Editing a minibinder for a bacterial sensory transduction regulator

The target is a bacterial sensory transduction regulator from Actinomycetes, or possibly one domain of it.

Target sequence: MSTTDTPPVTLDRVTEAVQAVGFIPFVSATGQVAAILPNRTVRIAVPEGHPVQGVADYPRFFDPSHADEIASALRRLNASTYLPKVTSAITDTGSIALHLQHTFNWVVGATDAQVNAEVSQFIMASISMMNQLDIMFPDQWTKEAANA

Starting binder: MTKREEYIKLLKKYYPDEESYEIIEKPGKHFVKNGKPYSADEAYEILIKKTKENPLFIRSFLDFVKSN

This is the structural model for those sequences.
């Protein structure tokens, strides 16, 4: 239950927090706000009646021949990382996609300071994790390299 | 050259088959500040500037728009 000290976290408050971190916020009709950078999109979904979710889709797609190495590396990364968590999935075209996710603990509301700090933490940690993924997985593992 | 024309030239350089009305004519609806979308001209200016700085920006923008 939210209070005047910790008011409900709304799409507008998350949008302002993204702007306060230093990004131009993008807002979808489906209630998501995004920070967009070259080759990086980090978004926060504020669905009605559900917990606020942070999501980032890693922009490289991998050939399934490397699935075991990727799964092992993601398990190690998740074991050493508080947030976000990274998972993999097979796309409709048979490639491996990676997704970063975090659930914000704002059910009882949050102060502006909490929203700003936690949005900043999520965006920066997601960018850092995606930079680490660039280092961990060679371009030779991508679907584009396999098709070349 | 208008901002729209410059944006379309830049967009078609990387995405020659892009025909979405929303992406071409109303990219500003995806730029929101204080609950209001940017005008098309404001969005064109930002997209042109950011993509000239790094071409991967337009890719990230389109990925977001098409996924959400």
């Amino acid at each position: 239950m939210s209070t005047t000290d910790t008011p409900p976290v709304t799409l507008d408050r998350v949008t302002e927090a993204v702007q306060a971190v230093g990004f131009i916020p993008f807002v979808s009709a489906t209630g998501q706000v995004a920070a967009i950078l070259p080759n990086r999109t980090v978004r926060i979904a504020v669905p009605e009646g559900h917990p606020v979710q942070g999501v980032a889709d890693y922009p490289r797609f991998f050939d399934p021949s490397h699935a075991d190495e990727i799964a092992s590396a993601l398990r190690r990364l998740n074991a050493s990382t508080y947030l976000p968590k990274v998972t993999s999935a097979i796309t409709d075209t048979g490639s491996i996609a990676l997704h970063l996710q975090h659930t914000f603990n704002w059910v009882v509301g949050a102060t502006d300071a909490q929203v700003n700090a936690e949005v900043s933490q999520f965006i920066m940690a997601s960018i850092s994790m995606m930079n680490q993924l660039d280092i961990m997985f060679p371009d030779q593992w991508t679907k584009e390299a396999a098709n070349a | 050259m208008t901002k729209r024309e410059e944006y379309i030239k830049l967009l078609k350089k990387y995405y020659p088959d892009e025909e979405s009305y929303e992406i071409i004519e109303k990219p500003g609806k995806h730029f929101v500040k204080n609950g209001k979308p940017y005008s098309a001209d404001e969005a064109y200016e930002i997209l042109i500037k950011k993509t000239k700085e790094n071409p991967l920006f337009i890719r990230s923008f389109l990925d977001f728009v098409k996924s959400n």

All structures and binding effects here are model predictions, so experiments might show something different.

Q: True or false: changing the binder's valine 32 to glutamate and serine 60 to alanine strengthens predicted binding.

A: False; predicted binding gets weaker, and the starting design remains the incumbent, the best so far. Its loop residue Val32 rests against target Val27, while Ser60, on its third helix, hydrogen-bonds with the backbone of target Leu37, Asn39, Arg40 and Thr41. The variant cannot be placed reliably. Losing the hydroxyl or charging a hydrophobic contact could each be responsible.

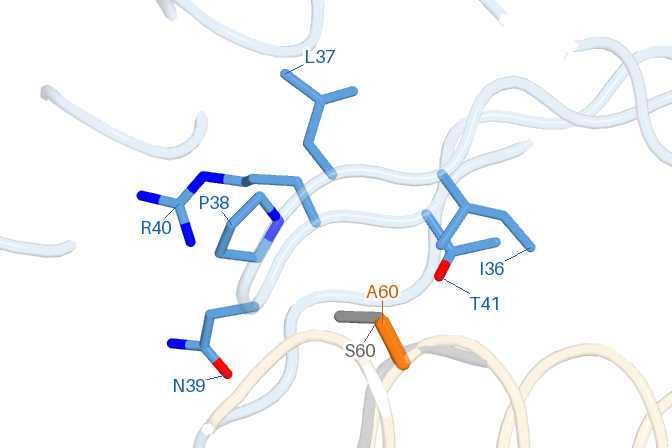
Serine 60 to alanine, overlaid on the earlier pose near target Leu37 to Thr41, with the old side chain gray, the new one orange and target residues blue. In every panel, a dashed line is a polar contact in that particular model; the text goes by what most predictions agree on, which may be fewer bonds.

Q: Does changing isoleucine 46 to phenylalanine and serine 60 to aspartate undermine the incumbent's predicted binding?

A: Yes, severely, and no dependable pose emerges. Ile46, on the binder's second helix, only grazes target Ile24. Aspartate at 60 cannot donate a hydrogen bond as serine does and may repel backbone carbonyls, though the edits' effects are not separated.

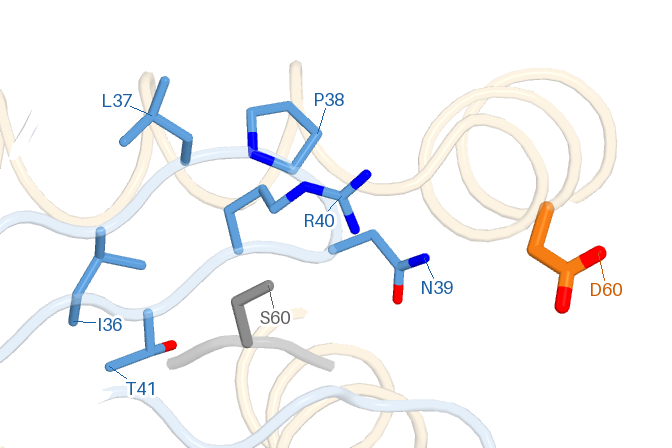
Serine 60 to aspartate, overlaid on the earlier pose beside target Ile36 to Thr41.

Q: Is changing phenylalanine 31 to tryptophan and arginine 59 to isoleucine expected to increase affinity?

A: No; a large decrease is expected. The binder's loop residue Phe31 lies against target Phe26, whereas Arg59, on the third helix, makes no lasting target contact. Tryptophan may be too bulky, or losing arginine may disturb the binder itself; the variant's placement is too uncertain to tell.

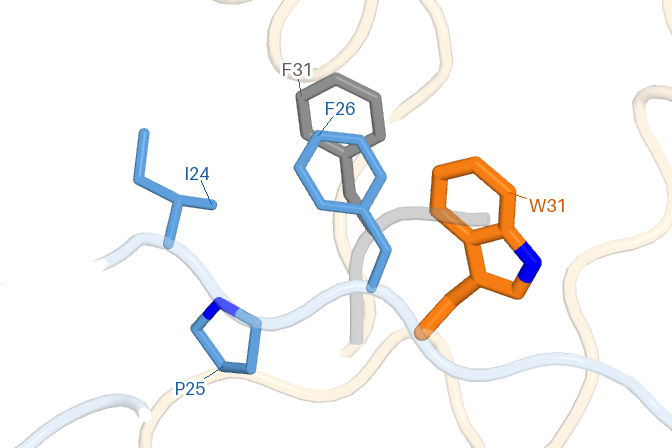
Phenylalanine 31 to tryptophan, overlaid on the earlier pose near target Ile24, Pro25 and Phe26.

Q: True or false: changing leucine 56 to arginine and phenylalanine 64 to tyrosine strengthens predicted binding.

A: False; it weakens, with no trustworthy pose. On the incumbent's third helix, Leu56 touches target Pro38, and Phe64 nestles among target Phe26, Ser28, Ala34, Ile36, Thr41 and Arg43. Both edits add polarity to nonpolar packing, which may explain the loss.

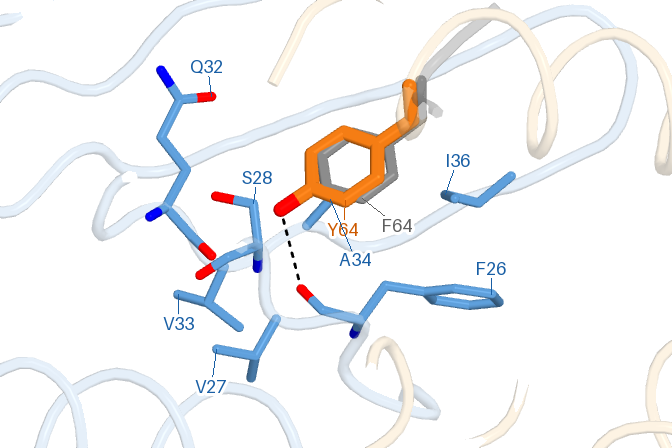
Phenylalanine 64 to tyrosine, near target Phe26, Ser28, Ala34 and Ile36.

Q: Does changing lysine 29 to isoleucine and asparagine 54 to tyrosine undermine the incumbent's predicted binding?

A: Yes, it does. Both sit in binder loops, Lys29 brushing target Val27 and Asn54 meeting target Pro38. The greasier replacements yield no convincing pose, and the contacts do not reveal why.

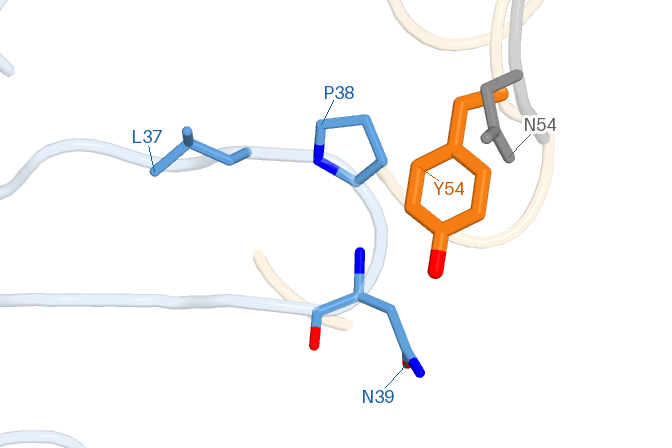
Asparagine 54 to tyrosine, beside target Leu37, Pro38 and Asn39.

Q: Is changing lysine 29 to arginine and serine 60 to tyrosine expected to increase affinity?

A: No; a decrease is expected, and the docking becomes uncertain. Arginine preserves the charge at 29, while tyrosine carries its hydroxyl much farther out than serine, probably spoiling the close fit to the target backbone. Still, every replacement of Ser60 comes with another edit, so its blame remains an inference.

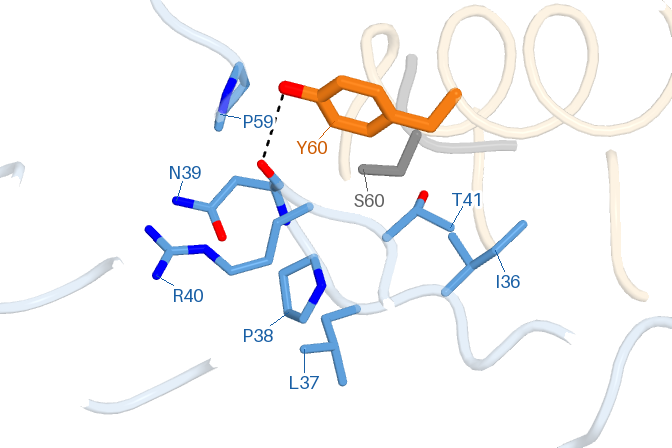
Serine 60 to tyrosine, near target Ile36 to Thr41 and Pro59.

Q: True or false: changing isoleucine 24 to leucine and histidine 30 to tyrosine strengthens predicted binding.

A: False; it is essentially unchanged, and the incumbent stays. Binder loop position 24 has no persistent target contact with either residue. Tyr30 keeps the hydrogen bond that His30 makes with target Val27, plausibly because it joins backbone to backbone. Binder Phe31 gains contact with target Ile24, without evident benefit.

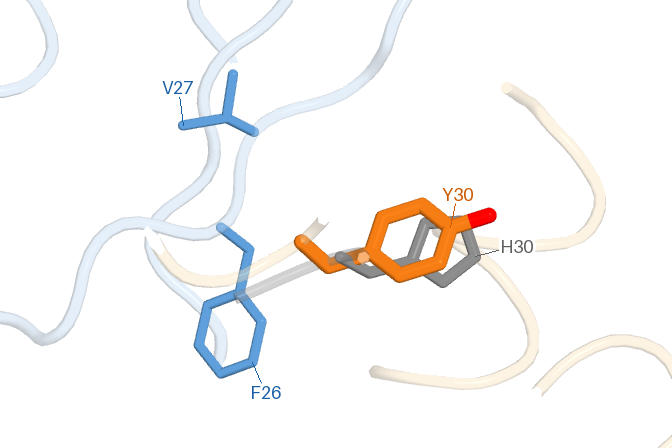
Histidine 30 to tyrosine, beside target Phe26 and Val27.

Q: Does changing isoleucine 46 to phenylalanine and lysine 50 to valine undermine the incumbent's predicted binding?

A: Yes, and the variant finds no reliable placement. Both original residues, on the binder's second helix, skim target Ile24. Phe46 has now appeared in two losing variants, so its bulk may fit poorly, but it is never tested alone.

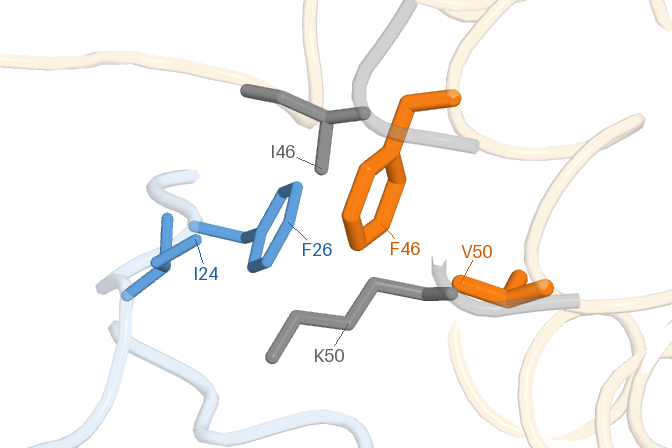
Isoleucine 46 to phenylalanine and lysine 50 to valine, near target Ile24 and Phe26.

Q: Is changing glutamate 22 to aspartate and valine 65 to alanine expected to increase affinity?

A: Yes, an increase is expected, and both edits enter the new incumbent. Neither loop position 22 nor third-helix position 65 consistently touches the target, before or after. Binder Phe31 gains contact with target Ile24, while binder Asn68 loses its hydrogen bond to target Gln32. These contacts hardly explain the gain, although alanine may help by favoring the helix.

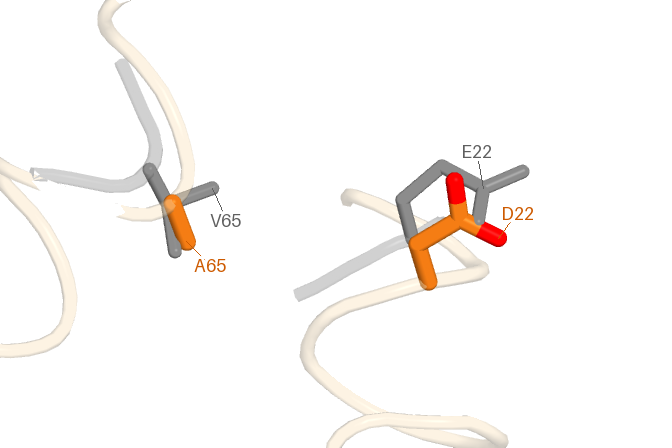
Glutamate 22 to aspartate and valine 65 to alanine, with no target residue close enough to draw.

Q: True or false: changing phenylalanine 57 to lysine strengthens predicted binding.

A: False; it gets far weaker. Phe57, on the binder's third helix, covers target Ile36, Leu37 and Pro38, and with lysine no credible pose remains. This lone edit suggests that the hydrophobic patch is poorly served by a flexible, charged chain in place of the ring.

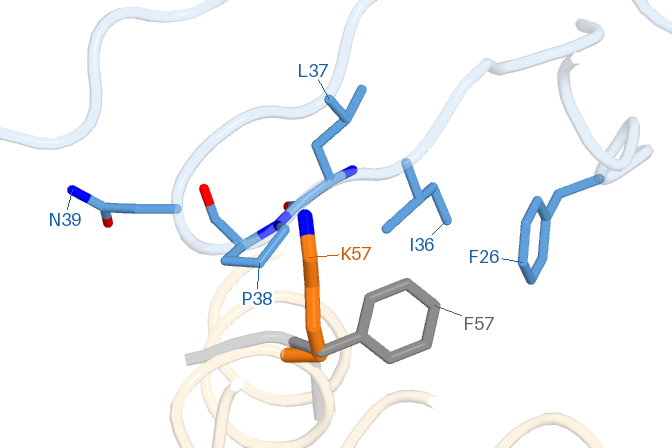
Phenylalanine 57 to lysine, overlaid on the earlier pose near target Phe26 and Ile36 to Asn39.

Q: Does changing phenylalanine 31 to arginine and phenylalanine 64 to leucine undermine the incumbent's predicted binding?

A: Yes, badly, leaving the pose unresolved. The binder loses two rings that contact target Phe26, one of which, Phe31, also meets target Ile24. Leucine stays hydrophobic, so arginine on that nonpolar surface is the likelier culprit.

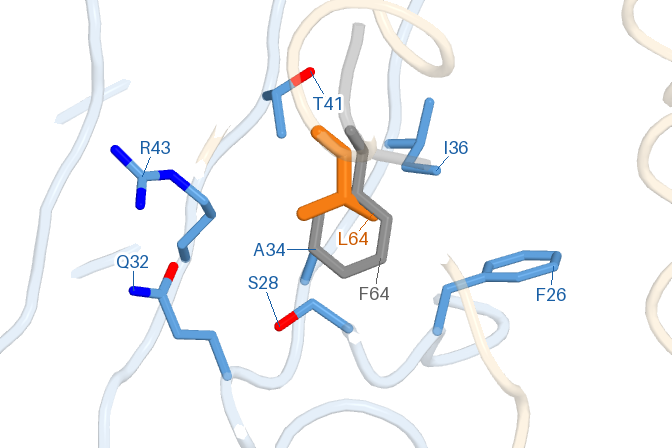
Phenylalanine 64 to leucine, near target Phe26, Ala34, Ile36, Thr41 and Arg43.

Q: Is changing phenylalanine 57 to leucine and phenylalanine 61 to isoleucine expected to increase affinity?

A: No; a large decrease is expected. In the incumbent, these rings on adjacent helical turns cover target Ile36 to Pro38 and target Phe26, respectively. The variant has no secure pose, suggesting that smaller hydrophobic side chains cannot stand in for the pair.

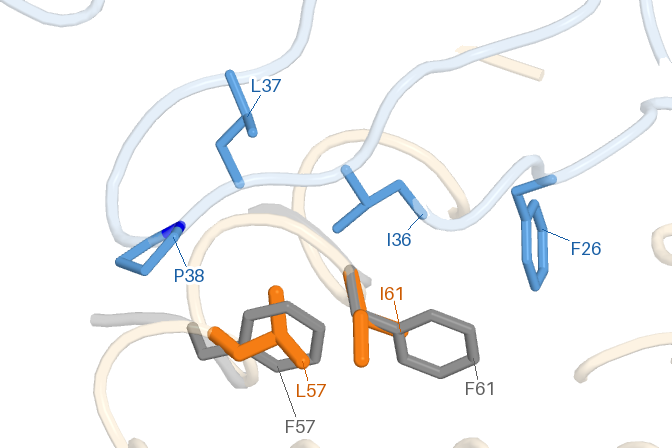
Phenylalanine 57 to leucine and phenylalanine 61 to isoleucine, near target Phe26, Ile36, Leu37 and Pro38.

Q: True or false: changing histidine 30 to arginine and phenylalanine 64 to leucine strengthens predicted binding.

A: True, it improves greatly, and this variant becomes the incumbent. Arg30 retains the backbone hydrogen bond with target Val27. Leu64 keeps most of the ring's contacts but loses target Val27 and Ser28. Meanwhile, binder Gly28 gains a backbone hydrogen bond with target Ala29, Lys29 reaches target Phe26, and Phe31 reaches target Ile36. The binder's loop appears better seated, though this variant alone cannot assign credit.

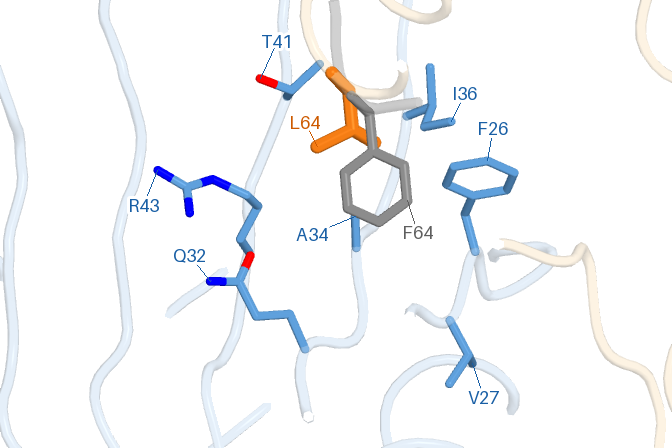
Phenylalanine 64 to leucine, among target Phe26, Val27, Ala34, Ile36, Thr41 and Arg43.

Q: Does changing leucine 64 back to phenylalanine undermine the incumbent's predicted binding?

A: No, it builds on it and is carried forward. The ring regains target Ser28, although it and binder Phe31 both lose target Ile36. Binder Arg30 now leans on target Val27, and the backbone of binder Asn68 hydrogen-bonds with target Ser28 and Ala29. Phenylalanine seems to fill this site better, and the reversal isolates Arg30 as the source of the preceding gain.

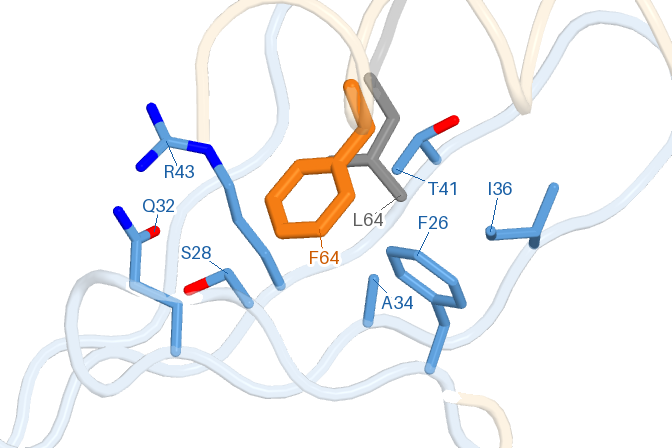
Leucine 64 to phenylalanine, near target Phe26, Ser28, Ala34, Thr41 and Arg43.

Q: Is changing phenylalanine 57 to valine expected to increase affinity?

A: No; a large decrease is expected. Val57 reaches only target Pro38, giving up Ile36 and Leu37, and the binder shifts. New contacts form, including binder Leu47 with target Phe26, but binder Gly28 and Arg30 lose their backbone hydrogen bonds. Valine is probably too short to hold the original arrangement.

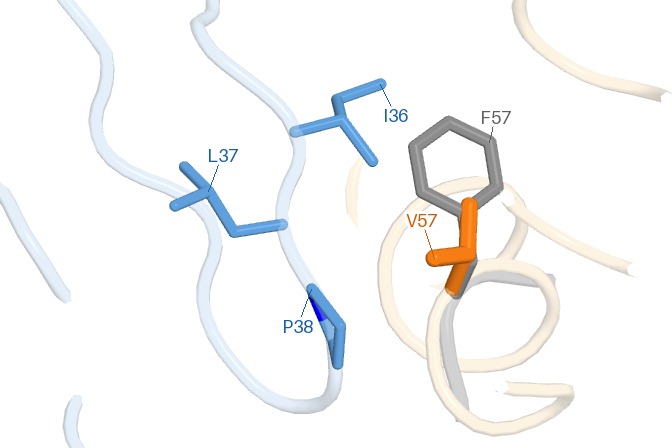
Phenylalanine 57 to valine, beside target Ile36, Leu37 and Pro38.

Q: True or false: changing phenylalanine 57 to leucine, on its own, strengthens predicted binding.

A: False; it gets far weaker. Leu57 still touches target Ile36, Leu37 and Pro38, while binder Gly35 loses a backbone hydrogen bond to target Glu16. The contacts scarcely explain so large a drop, but together with the lysine and valine results, it suggests that the ring's broad, flat shape matters.

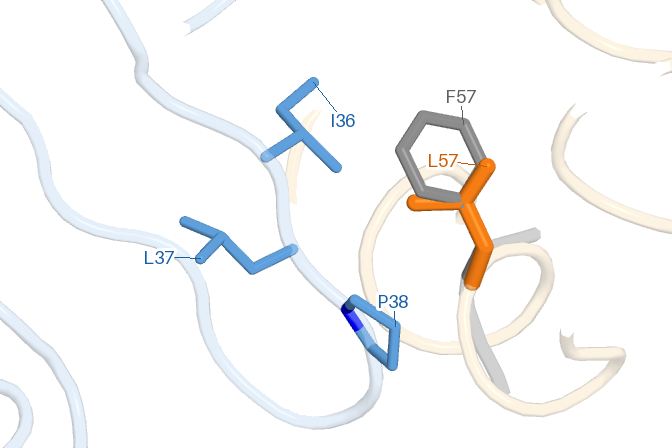
Phenylalanine 57 to leucine, beside target Ile36, Leu37 and Pro38.

The best design overall is the variant that restores Phe64. It carries glutamate 22 to aspartate, histidine 30 to arginine and valine 65 to alanine, has a confidently modelled interface, and is predicted to bind far better than the start.

Final binder: MTKREEYIKLLKKYYPDEESYDIIEKPGKRFVKNGKPYSADEAYEILIKKTKENPLFIRSFLDFAKSN

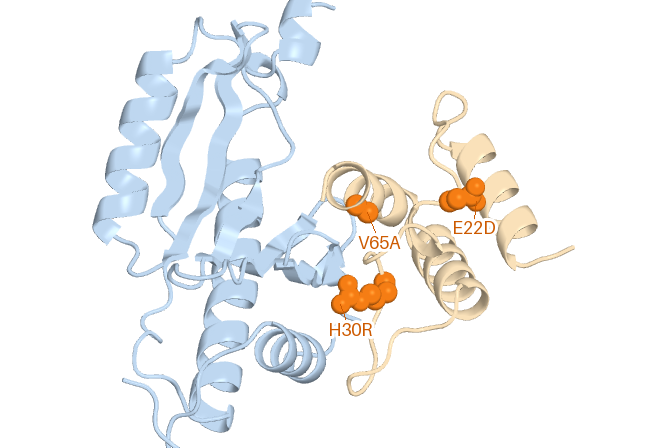
The whole final complex, with the target pale blue, the binder pale orange and side chains that differ from the start as orange spheres.

Against this target, the predictions favor phenylalanines at binder positions 31, 57, 61 and 64, covering the largely hydrophobic surface around target Ile24, Phe26 and Ile36 to Pro38. Single edits support Phe57 most strongly and also prefer phenylalanine to leucine at 64; the case for 31 and 61 rests on paired edits. So does the case for a small hydrogen-bonding serine at 60, against the backbone of target Leu37 and Asn39 to Thr41.

The predictions also favor a binder loop, positions 28 to 32, that pairs with the backbone of target Pro25, Val27 and Ala29, with arginine at 30. Asp22 and Ala65 help as a pair. They disfavor shrinking or charging residue 57 and, less certainly, replacing Ser60, enlarging Phe31 or Ile46, or adding charge to the hydrophobic contacts.